Biochemist: How does an antibody grip a surface where aspartates, a lysine and an arginine lie among small side chains such as alanine and threonine? Covering those charges costs them their water, and the binder has to offer something in return. That is the problem at this site on a Streptomyces acyl carrier protein.

The target is: MTAYDTLKKIFVDDLKVPDDLIAPDATLKDIEFDSLALVELTVILERDLGVEIHEDELKELATLGDMARLVDERVAQAHA

The starting Fv is: VH: QVQLQESGPGLVKPSETLSLTCTVSGFPVNKYNSHWVRQAPGKGLEWLGVIQRSGETYYNTPFTSRLTISVDTSKNQFSLKLSSVTAADTAVYYCARSDAAVLDHWGQGTLVTVSS VL: EIVLTQSPDFQSVTPKEKVTITCRASQSAEDVLHWYQQKPDQSPKLLIKHASELDSGIPSRFSGSGSGTDFTLTINSLEAEDAATYYCQQGFSQPLTFGQGTKLEIK

Here is the predicted structure of the unmutated complex.
């Protein structure tokens, strides 16, 4: 399962984002994320994937694809 | 049927602003992400930037200071302005839409020549 | 930025031969890698999306494979009309980037 697929499941199942808003080129604005949603996402990522990503790192990203790339990097670092 | 068509002057003088419009039909412009891509003669494709359906813009790094992409939903159009052009900006300019990061429909392209 | 490097840059090919074009990404694009065909004086045309999904109306002699960093476009039995330049493009991470192109000519 790719990082993008994992993020999509978290968005839909845990954060209740409508499935039809989610695409690799979607932005945080497109999925209506605010600071609270970003904090919740960081908690879920640590709980489920064991990776530490700060909300400030997520705020700087343009798209959900960029976010998946960051998650891929951190998961790879955690297993190295 | 989905169509995109570029329009604008084919000749622009150095140091001036290149201005193009893409007229779209078959879909509302604010429901898809709208891109500009260019191709210098004999060269490859170069992504310039995007205006998201939300109105957010992202530009490729070399163009951040010179490029503006905008949308006019009432006319179902989006536009490109590239300031301070030089001969290196001579290219065919394409507008395109994306769906889930796929550039699935492209305009015909319009050649813009930068020359005195 | 994800840099895409295609191979070869140019190939002169005989009709009915199998042609393979590769695209290597400098870092993972997962499966968000697409292939376009551009004939002389035409706009690019989408062939394959998401590494392996043929776009509607594309002949079955075209196929795509790969994920992560290594991707392949295959033309199983080349037709004369397939003489064109082929580009890979990643949509995974901004900025969107294209490979430098692969030009196929008929011998």
């Amino acid at each position: 399962m790719t990082a993008y697929d994992t993020l999509k499941k978290i968005f839909v199942d845990d954060l209740k984002v409508p499935d039809d808003l989610i695409a690799p080129d979607a932005t945080l604005k497109d999925i209506e994320f605010d600071s609270l949603a970003l904090v919740e996402l960081t908690v879920i990522l640590e709980r489920d994937l064991g990776v530490e990503i700060h909300e400030d790192e997520l705020k700087e990203l343009a798209t959900l694809g960029d976010m998946a790339r960051l998650v891929d990097e951190r998961v790879a670092q955690a297993h190295a | 049927q989905v169509q995109l068509q570029e329009s604008g002057p084919g000749l622009v003088k150095p140091s001036e602003t290149l201005s193009l419009t893409c007229t779209v039909s078959g879909f509302p412009v604010n429901k898809y992400n709208s891109h500009w891509v260019r191709q210098a003669p004999g060269k490859g494709l170069e992504w310039l930037g995007v205006i998201q359906r939300s109105g957010e813009t992202y530009y490729n790094t070399p163009f951040t200071s010179r490029l503006t992409i905008s949308v006019d939903t009432s006319k179902n159009q989006f536009s490109l302005k590239l300031s301070s052009v030089t001969a290196a900006d001579t290219a065919v300019y394409y507008c395109a839409r994306s769906d889930a990061a796929v550039l699935d429909h492209w305009g015909q392209g319009t050649l813009v020549t930068v020359s005195s | 930025e994800i840099v895409l490097t295609q191979s070869p840059d140019f190939q002169s090919v005989t009709p009915k031969e199998k042609v393979t074009i590769t695209c290597r990404a400098s870092q993972s694009a997962e499966d968000v890698l697409h292939w376009y065909q551009q004939k002389p004086d035409q706009s690019p045309k989408l062939l394959i999306k998401h590494a392996s999904e043929l776009d509607s109306g594309i002949p079955s002699r075209f196929s795509g494979s790969g994920s992560g960093t290594d991707f392949t476009l295959t033309i199983n039995s080349l037709e004369a009309e397939d003489a064109a330049t082929y580009y890979c493009q990643q949509g995974f991470s901004q900025p969107l980037t294209f490979g430098q192109g692969t030009k196929l000519e008929i011998k």

Structural biologist: Every judgment of binding here comes from a computed assessment of a computed structure, with nothing measured. H: and L: mark the antibody's heavy and light chains, and unprefixed residues are the target's. Numbering runs sequentially along each chain.

Biochemist: How is binding affected by L:Q27Y with L:S93H?

Structural biologist: Negatively, by prediction. Originally, L:Gln27 in CDR-L1 hydrogen-bonds to Arg69, and L:Ser93 in CDR-L3 to Asp66. The variant has no reliable pose, so I can't say what either ring does. The starting design remains the incumbent, our best so far.

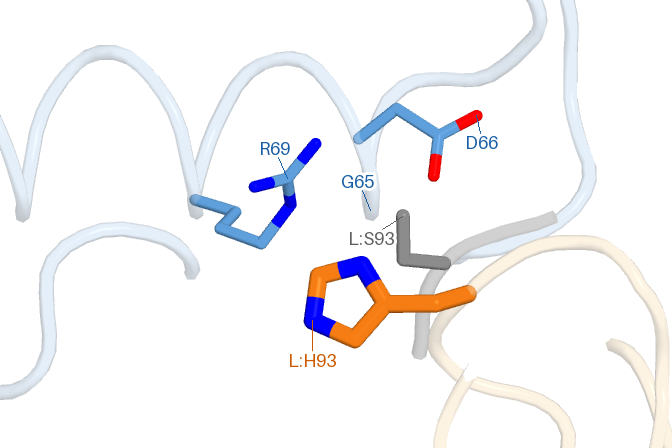
L:S93H beside Gly65, Asp66 and Arg69, with the old side chain gray, the new one orange and target residues blue. Only one of the repeated predictions is pictured each time, with dashes for its possible hydrogen bonds; the description keeps to bonds found in a majority of the models.

Biochemist: True or false: the H:S98M variant would outperform the incumbent.

Structural biologist: True, it is predicted to bind better, and it becomes the incumbent. This CDR-H3 position trades a hydrogen bond to Asp25 for packing against it. Meanwhile, H:Asn33 gains a bond to the Asp25 backbone and L:Glu30 to the Tyr4 backbone. Asp25 keeps other polar partners, which may make the trade affordable.

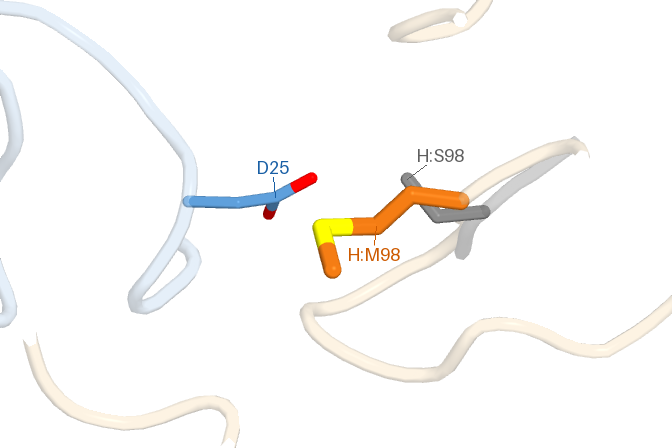
H:S98M beside Asp25.

Biochemist: Will H:A100H with L:F92L let the binder engage more strongly?

Structural biologist: Yes, more strongly in the model, and both carry forward. In CDR-H3, histidine rests against Ala23, which alanine only grazes. In CDR-L3, leucine keeps phenylalanine's contacts with Gly65 and Arg69 but gives up Ala68. Either mutation could supply the gain.

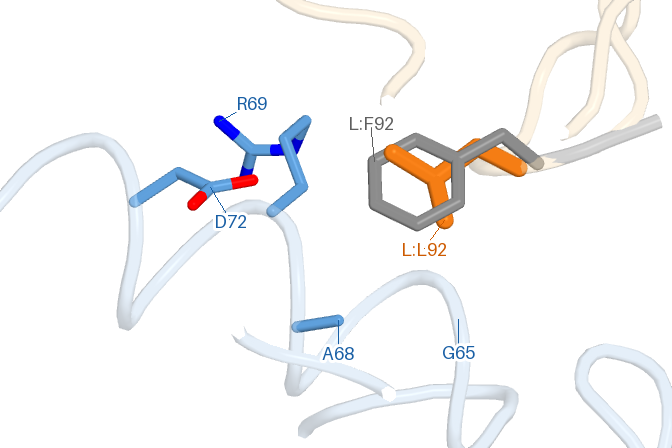
L:F92L among Gly65, Ala68, Arg69 and Asp72.

Biochemist: Does H:E56T with H:Y58V reduce the binder's hold?

Structural biologist: Yes, the predicted hold is greatly reduced. In CDR-H2, threonine loses glutamate's faint touch on Thr27, and valine scarcely reaches Ala62, where tyrosine packs. The shorter, branched side chains may lack the necessary reach.

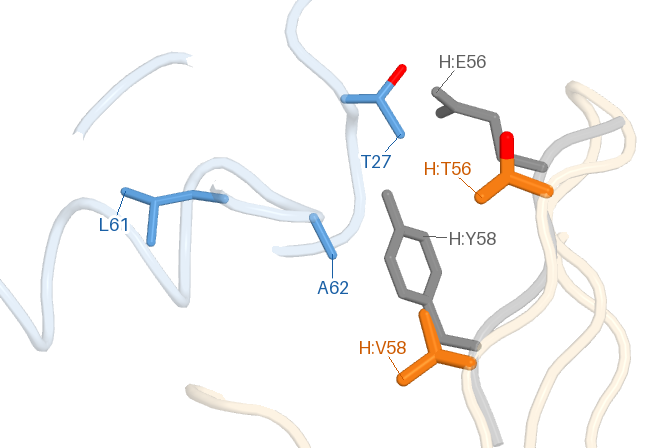
H:Y58V and H:E56T near Thr27, Leu61 and Ala62.

Biochemist: Which direction does affinity move with L:D55E?

Structural biologist: Nowhere much; the computed affinity stays put, as does the incumbent. Neither acid at this CDR-L2 position makes lasting contact with the target.

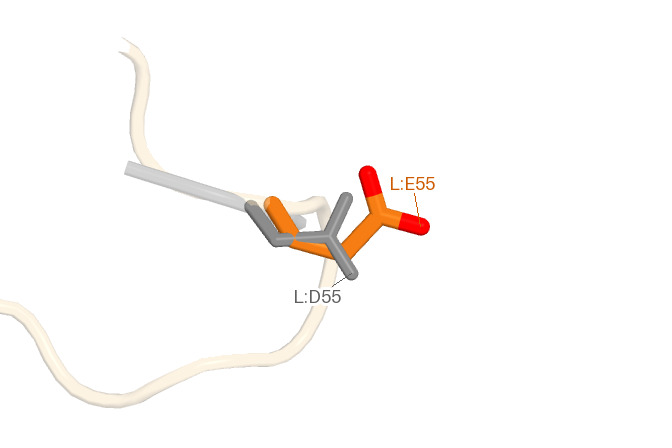
L:D55E, with no target residue close enough to draw.

Biochemist: How does binding respond to H:E56Y with L:Q94F?

Structural biologist: Very negatively, the prediction says. Both rings settle on Ala62, and L:Phe94 also meets Thr63. But H:Tyr58 loses Ala62, and the backbone hydrogen bond from L:Gln94 in CDR-L3 to Asp66 disappears. The new packing seems to displace more useful contacts.

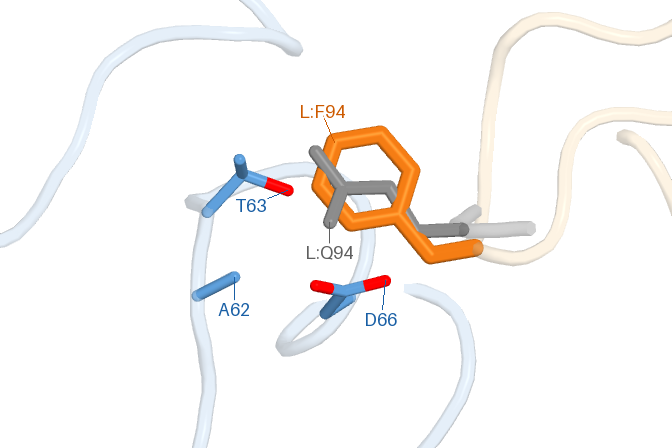
L:Q94F beside Ala62, Thr63 and Asp66.

Biochemist: True or false: H:H100R with L:E30M would beat the incumbent.

Structural biologist: False, it is expected to underperform. Arginine lies against Ala23 as histidine does. In CDR-L1, L:Glu30 hydrogen-bonds to Thr2 and the backbones of Ala3 and Tyr4, at the start of a helix, where a carboxylate typically fits well. Methionine offers only packing, against Thr2, Tyr4, Ala68 and Asp72. I can't divide the loss between the mutations.

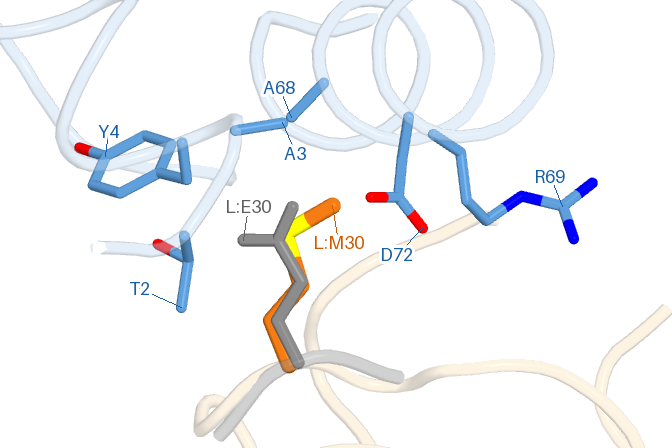
L:E30M among Thr2, Ala3, Tyr4, Ala68, Arg69 and Asp72.

Biochemist: Will L:E30L with L:S93T strengthen engagement?

Structural biologist: No, the modelled engagement weakens. Leucine touches Thr2, Ala68 and Asp72 without glutamate's hydrogen bonds. The incumbent's L:Ser93 bonds to both Asp66 and Arg69, whereas threonine merely leans on them, and L:Gln94 loses its bond too. Those polar losses plausibly add up.

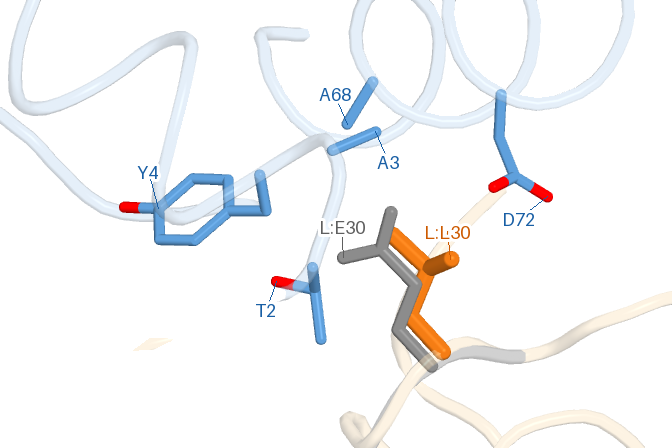
L:E30L among Thr2, Ala3, Tyr4, Ala68 and Asp72.

Biochemist: Does H:N33F with L:E30F loosen the hold?

Structural biologist: Yes, the predicted hold is far weaker. H:Asn33 in CDR-H1 hydrogen-bonds to both the side chain and backbone of Asp25, while phenylalanine just lies against it. L:Phe30 spreads from Thr2, Ala3 and Tyr4 to Ala68, Arg69 and Asp72, but broad contact apparently can't repay the bonds lost at both positions.

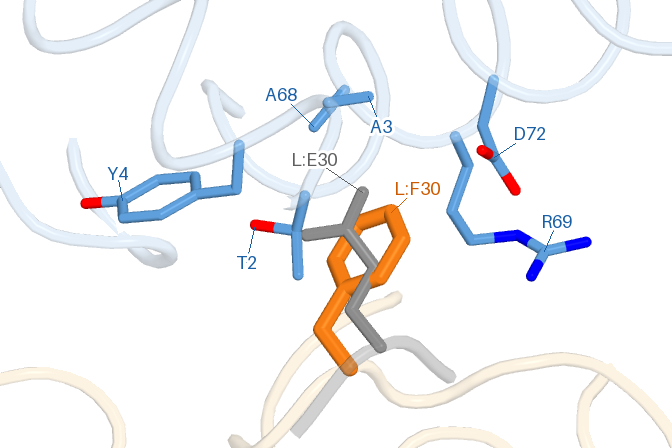
L:E30F among Thr2, Ala3, Tyr4, Ala68, Arg69 and Asp72.

Biochemist: Which way does affinity move with L:E30V alone?

Structural biologist: Sharply downward, as computed. Valine keeps only packing against Thr2. It removes a negative charge from beside Asp72, but seems too short to replace glutamate's hydrogen bonds with anything substantial.

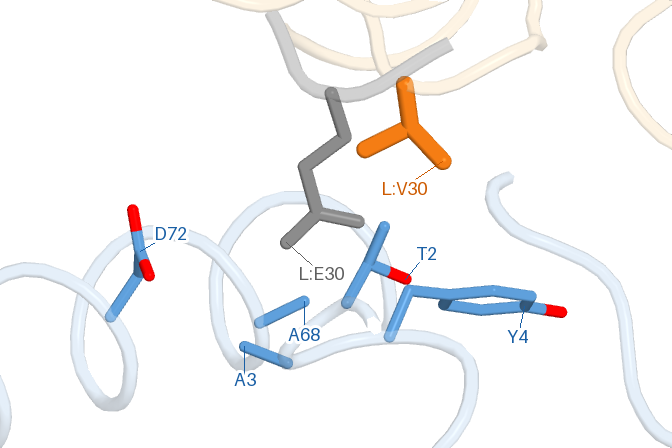
L:E30V near Thr2, Ala3, Tyr4, Ala68 and Asp72.

Biochemist: How is binding affected by L:S93E?

Structural biologist: Very negatively, in the model. Glutamate forms a salt bridge with Arg69, but sacrifices serine's bond to Asp66 and brings its own charge close to that acid. Repulsion probably outweighs the bridge.

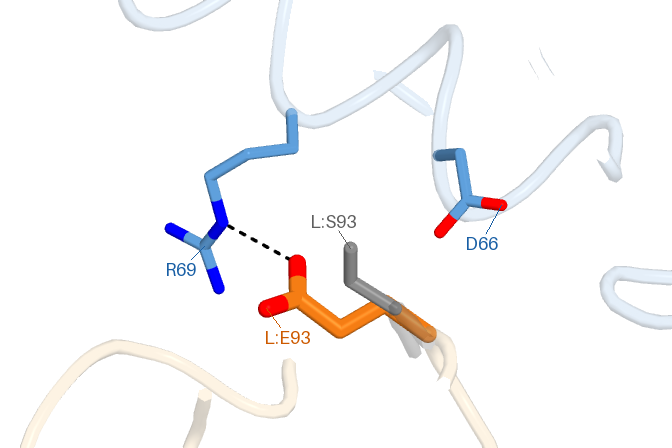
L:S93E beside Asp66 and Arg69.

Biochemist: True or false: H:N33Q with L:E30A would outperform the incumbent.

Structural biologist: False, it is predicted to fall far short. Glutamine keeps the bond to the Asp25 backbone but misses the side chain. Alanine, like valine, reaches only Thr2. H:Tyr58 and H:His100 also lose their packing, so the damage may be spread widely.

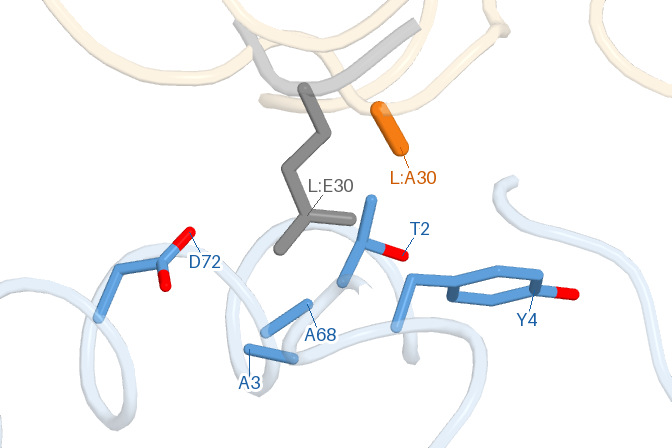
L:E30A near Thr2, Ala3, Tyr4, Ala68 and Asp72.

Biochemist: Will H:S54M let the binder engage more strongly?

Structural biologist: Yes, by prediction, and this variant becomes the incumbent. Serine in CDR-H2 only brushes Thr27, Lys29 and Asp30, whereas methionine packs against Lys29. Lysine has a long hydrocarbon stem, which likely suits a flexible nonpolar partner.

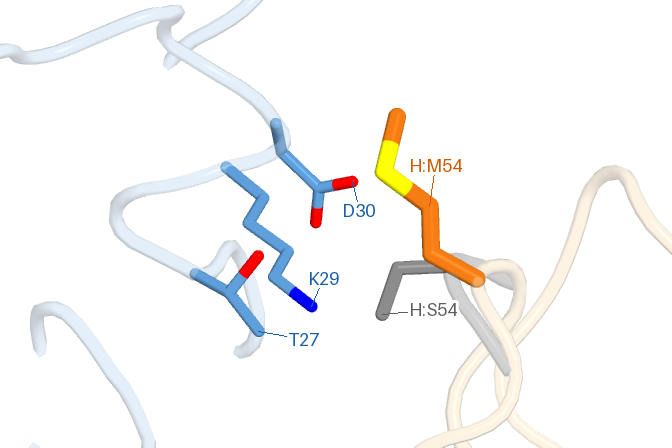
H:S54M beside Thr27, Lys29 and Asp30.

Biochemist: Does L:S28Y with L:S93M reduce the hold?

Structural biologist: Yes, the computed hold drops steeply. In CDR-L1, serine skims Asp72, and tyrosine does little more at Arg69 and Asp72. L:Met93 keeps packing against Arg69 but loses the bonds to it and Asp66. That looks the likelier cause, though the pairing leaves it open.

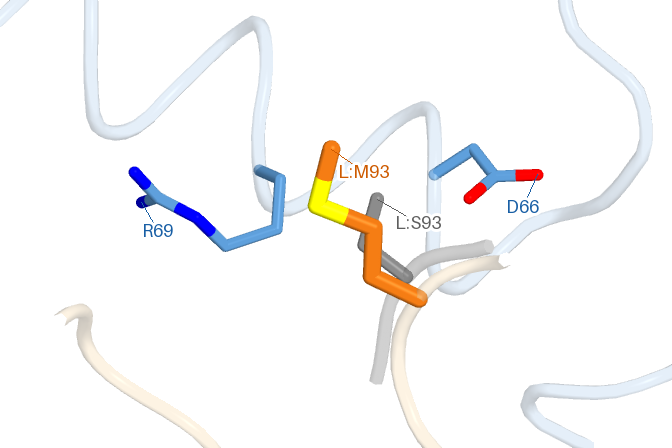
L:S93M beside Asp66 and Arg69.

Biochemist: Where does affinity go with L:E30M and L:S93A?

Structural biologist: Nowhere, really; the prediction is about level, so the incumbent stays. Both side chains lose their hydrogen bonds, yet methionine covers Thr2, Ala3, Tyr4, Ala68 and Asp72, and alanine still meets Arg69. H:Gln52 also bonds to the Asp25 backbone. These contacts, with less repulsion from Asp72, may compensate, so the lost bonds appear replaceable.

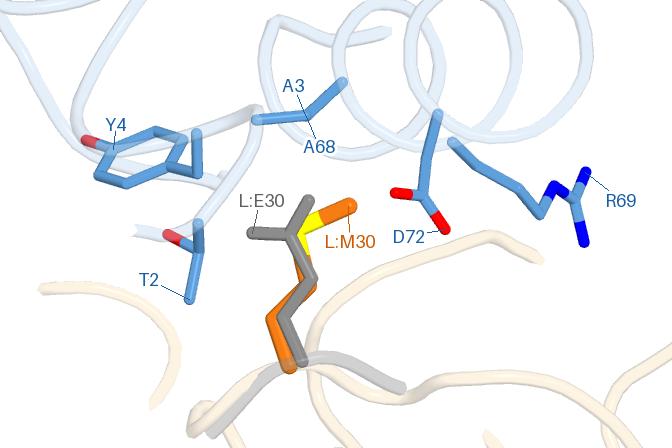
L:E30M among Thr2, Ala3, Tyr4, Ala68, Arg69 and Asp72.

Biochemist: How does H:E56N affect binding?

Structural biologist: Negatively, as modelled. Glutamate only grazes Lys29, and asparagine has no persistent contact. Lost attraction to the lysine is possible, but the contacts explain little here.

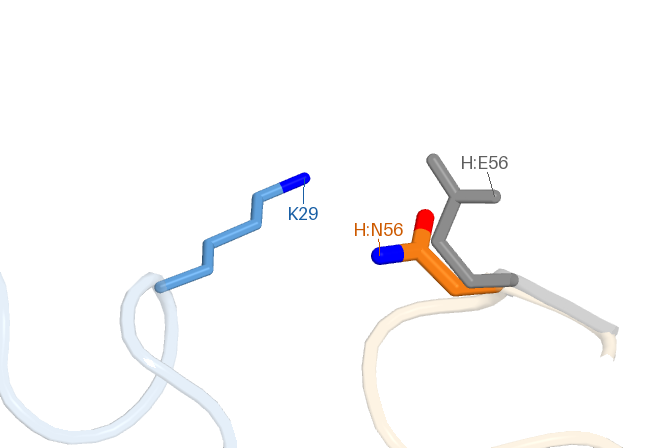
H:E56N near Lys29.

Biochemist: True or false: L:E30V would outperform the incumbent now that H:Met54 is present.

Structural biologist: False, predicted binding is again far worse. Valine retains just Thr2, with none of glutamate's hydrogen bonds, and L:Leu92 loses Arg69 as well.

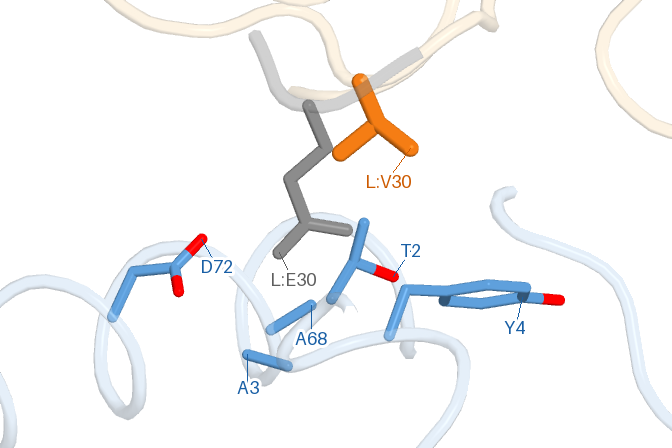
L:E30V near Thr2, Ala3, Tyr4, Ala68 and Asp72.

Biochemist: Will H:N33D make the binder engage more strongly?

Structural biologist: No, it is expected to engage far less strongly. No dependable pose emerges, but replacing an amide that bonds to Asp25 with a carboxylate would presumably remove a donor and set two negative charges together.

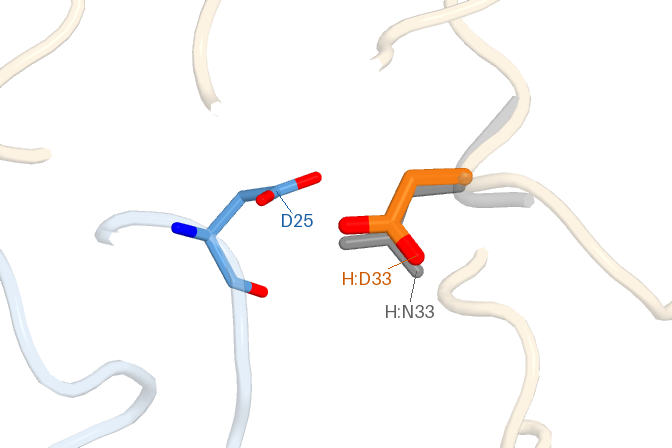
H:N33D beside Asp25, with the variant laid onto the incumbent's pose.

Biochemist: Which design comes out best overall?

Structural biologist: The one carrying H:S54M, H:S98M, H:A100H and L:F92L. It is predicted to bind far better than the start, with a confidently modelled interface.

Its sequence is: VH: QVQLQESGPGLVKPSETLSLTCTVSGFPVNKYNSHWVRQAPGKGLEWLGVIQRMGETYYNTPFTSRLTISVDTSKNQFSLKLSSVTAADTAVYYCARMDHAVLDHWGQGTLVTVSS VL: EIVLTQSPDFQSVTPKEKVTITCRASQSAEDVLHWYQQKPDQSPKLLIKHASELDSGIPSRFSGSGSGTDFTLTINSLEAEDAATYYCQQGLSQPLTFGQGTKLEIK

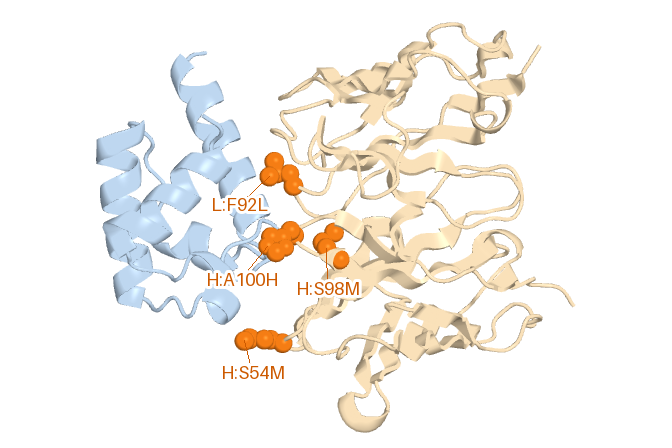
The whole final complex, with the target pale blue, the binder pale orange and side chains that differ from the start as orange spheres.

Biochemist: So what does this target want from a binder?

Structural biologist: The predictions favor hydrogen-bond donors for its aspartates, with packing around them. Asp25 takes bonds from H:Asn33 and the H:Ala101 backbone, with H:Met98 alongside. Asp66 takes them from L:Ser93 and the L:Gln94 backbone, and Asp30 forms a salt bridge with H:Arg53. H:Met54 supplies nonpolar reach to Lys29, while H:His100 on Ala23 and L:Leu92 on Gly65 and Arg69 are supported only as a pair.

At L:30 they favor a long side chain, with glutamate bonding to the start of the helix, and at L:93 a small one. Methionine and alanine together tie at those positions. They disfavor short side chains at L:30, acids facing Asp25 or Asp66, and replacing H:Asn33 or H:Glu56. Variants that trade hydrogen bonds for aromatic bulk also fare poorly, however much surface the rings touch.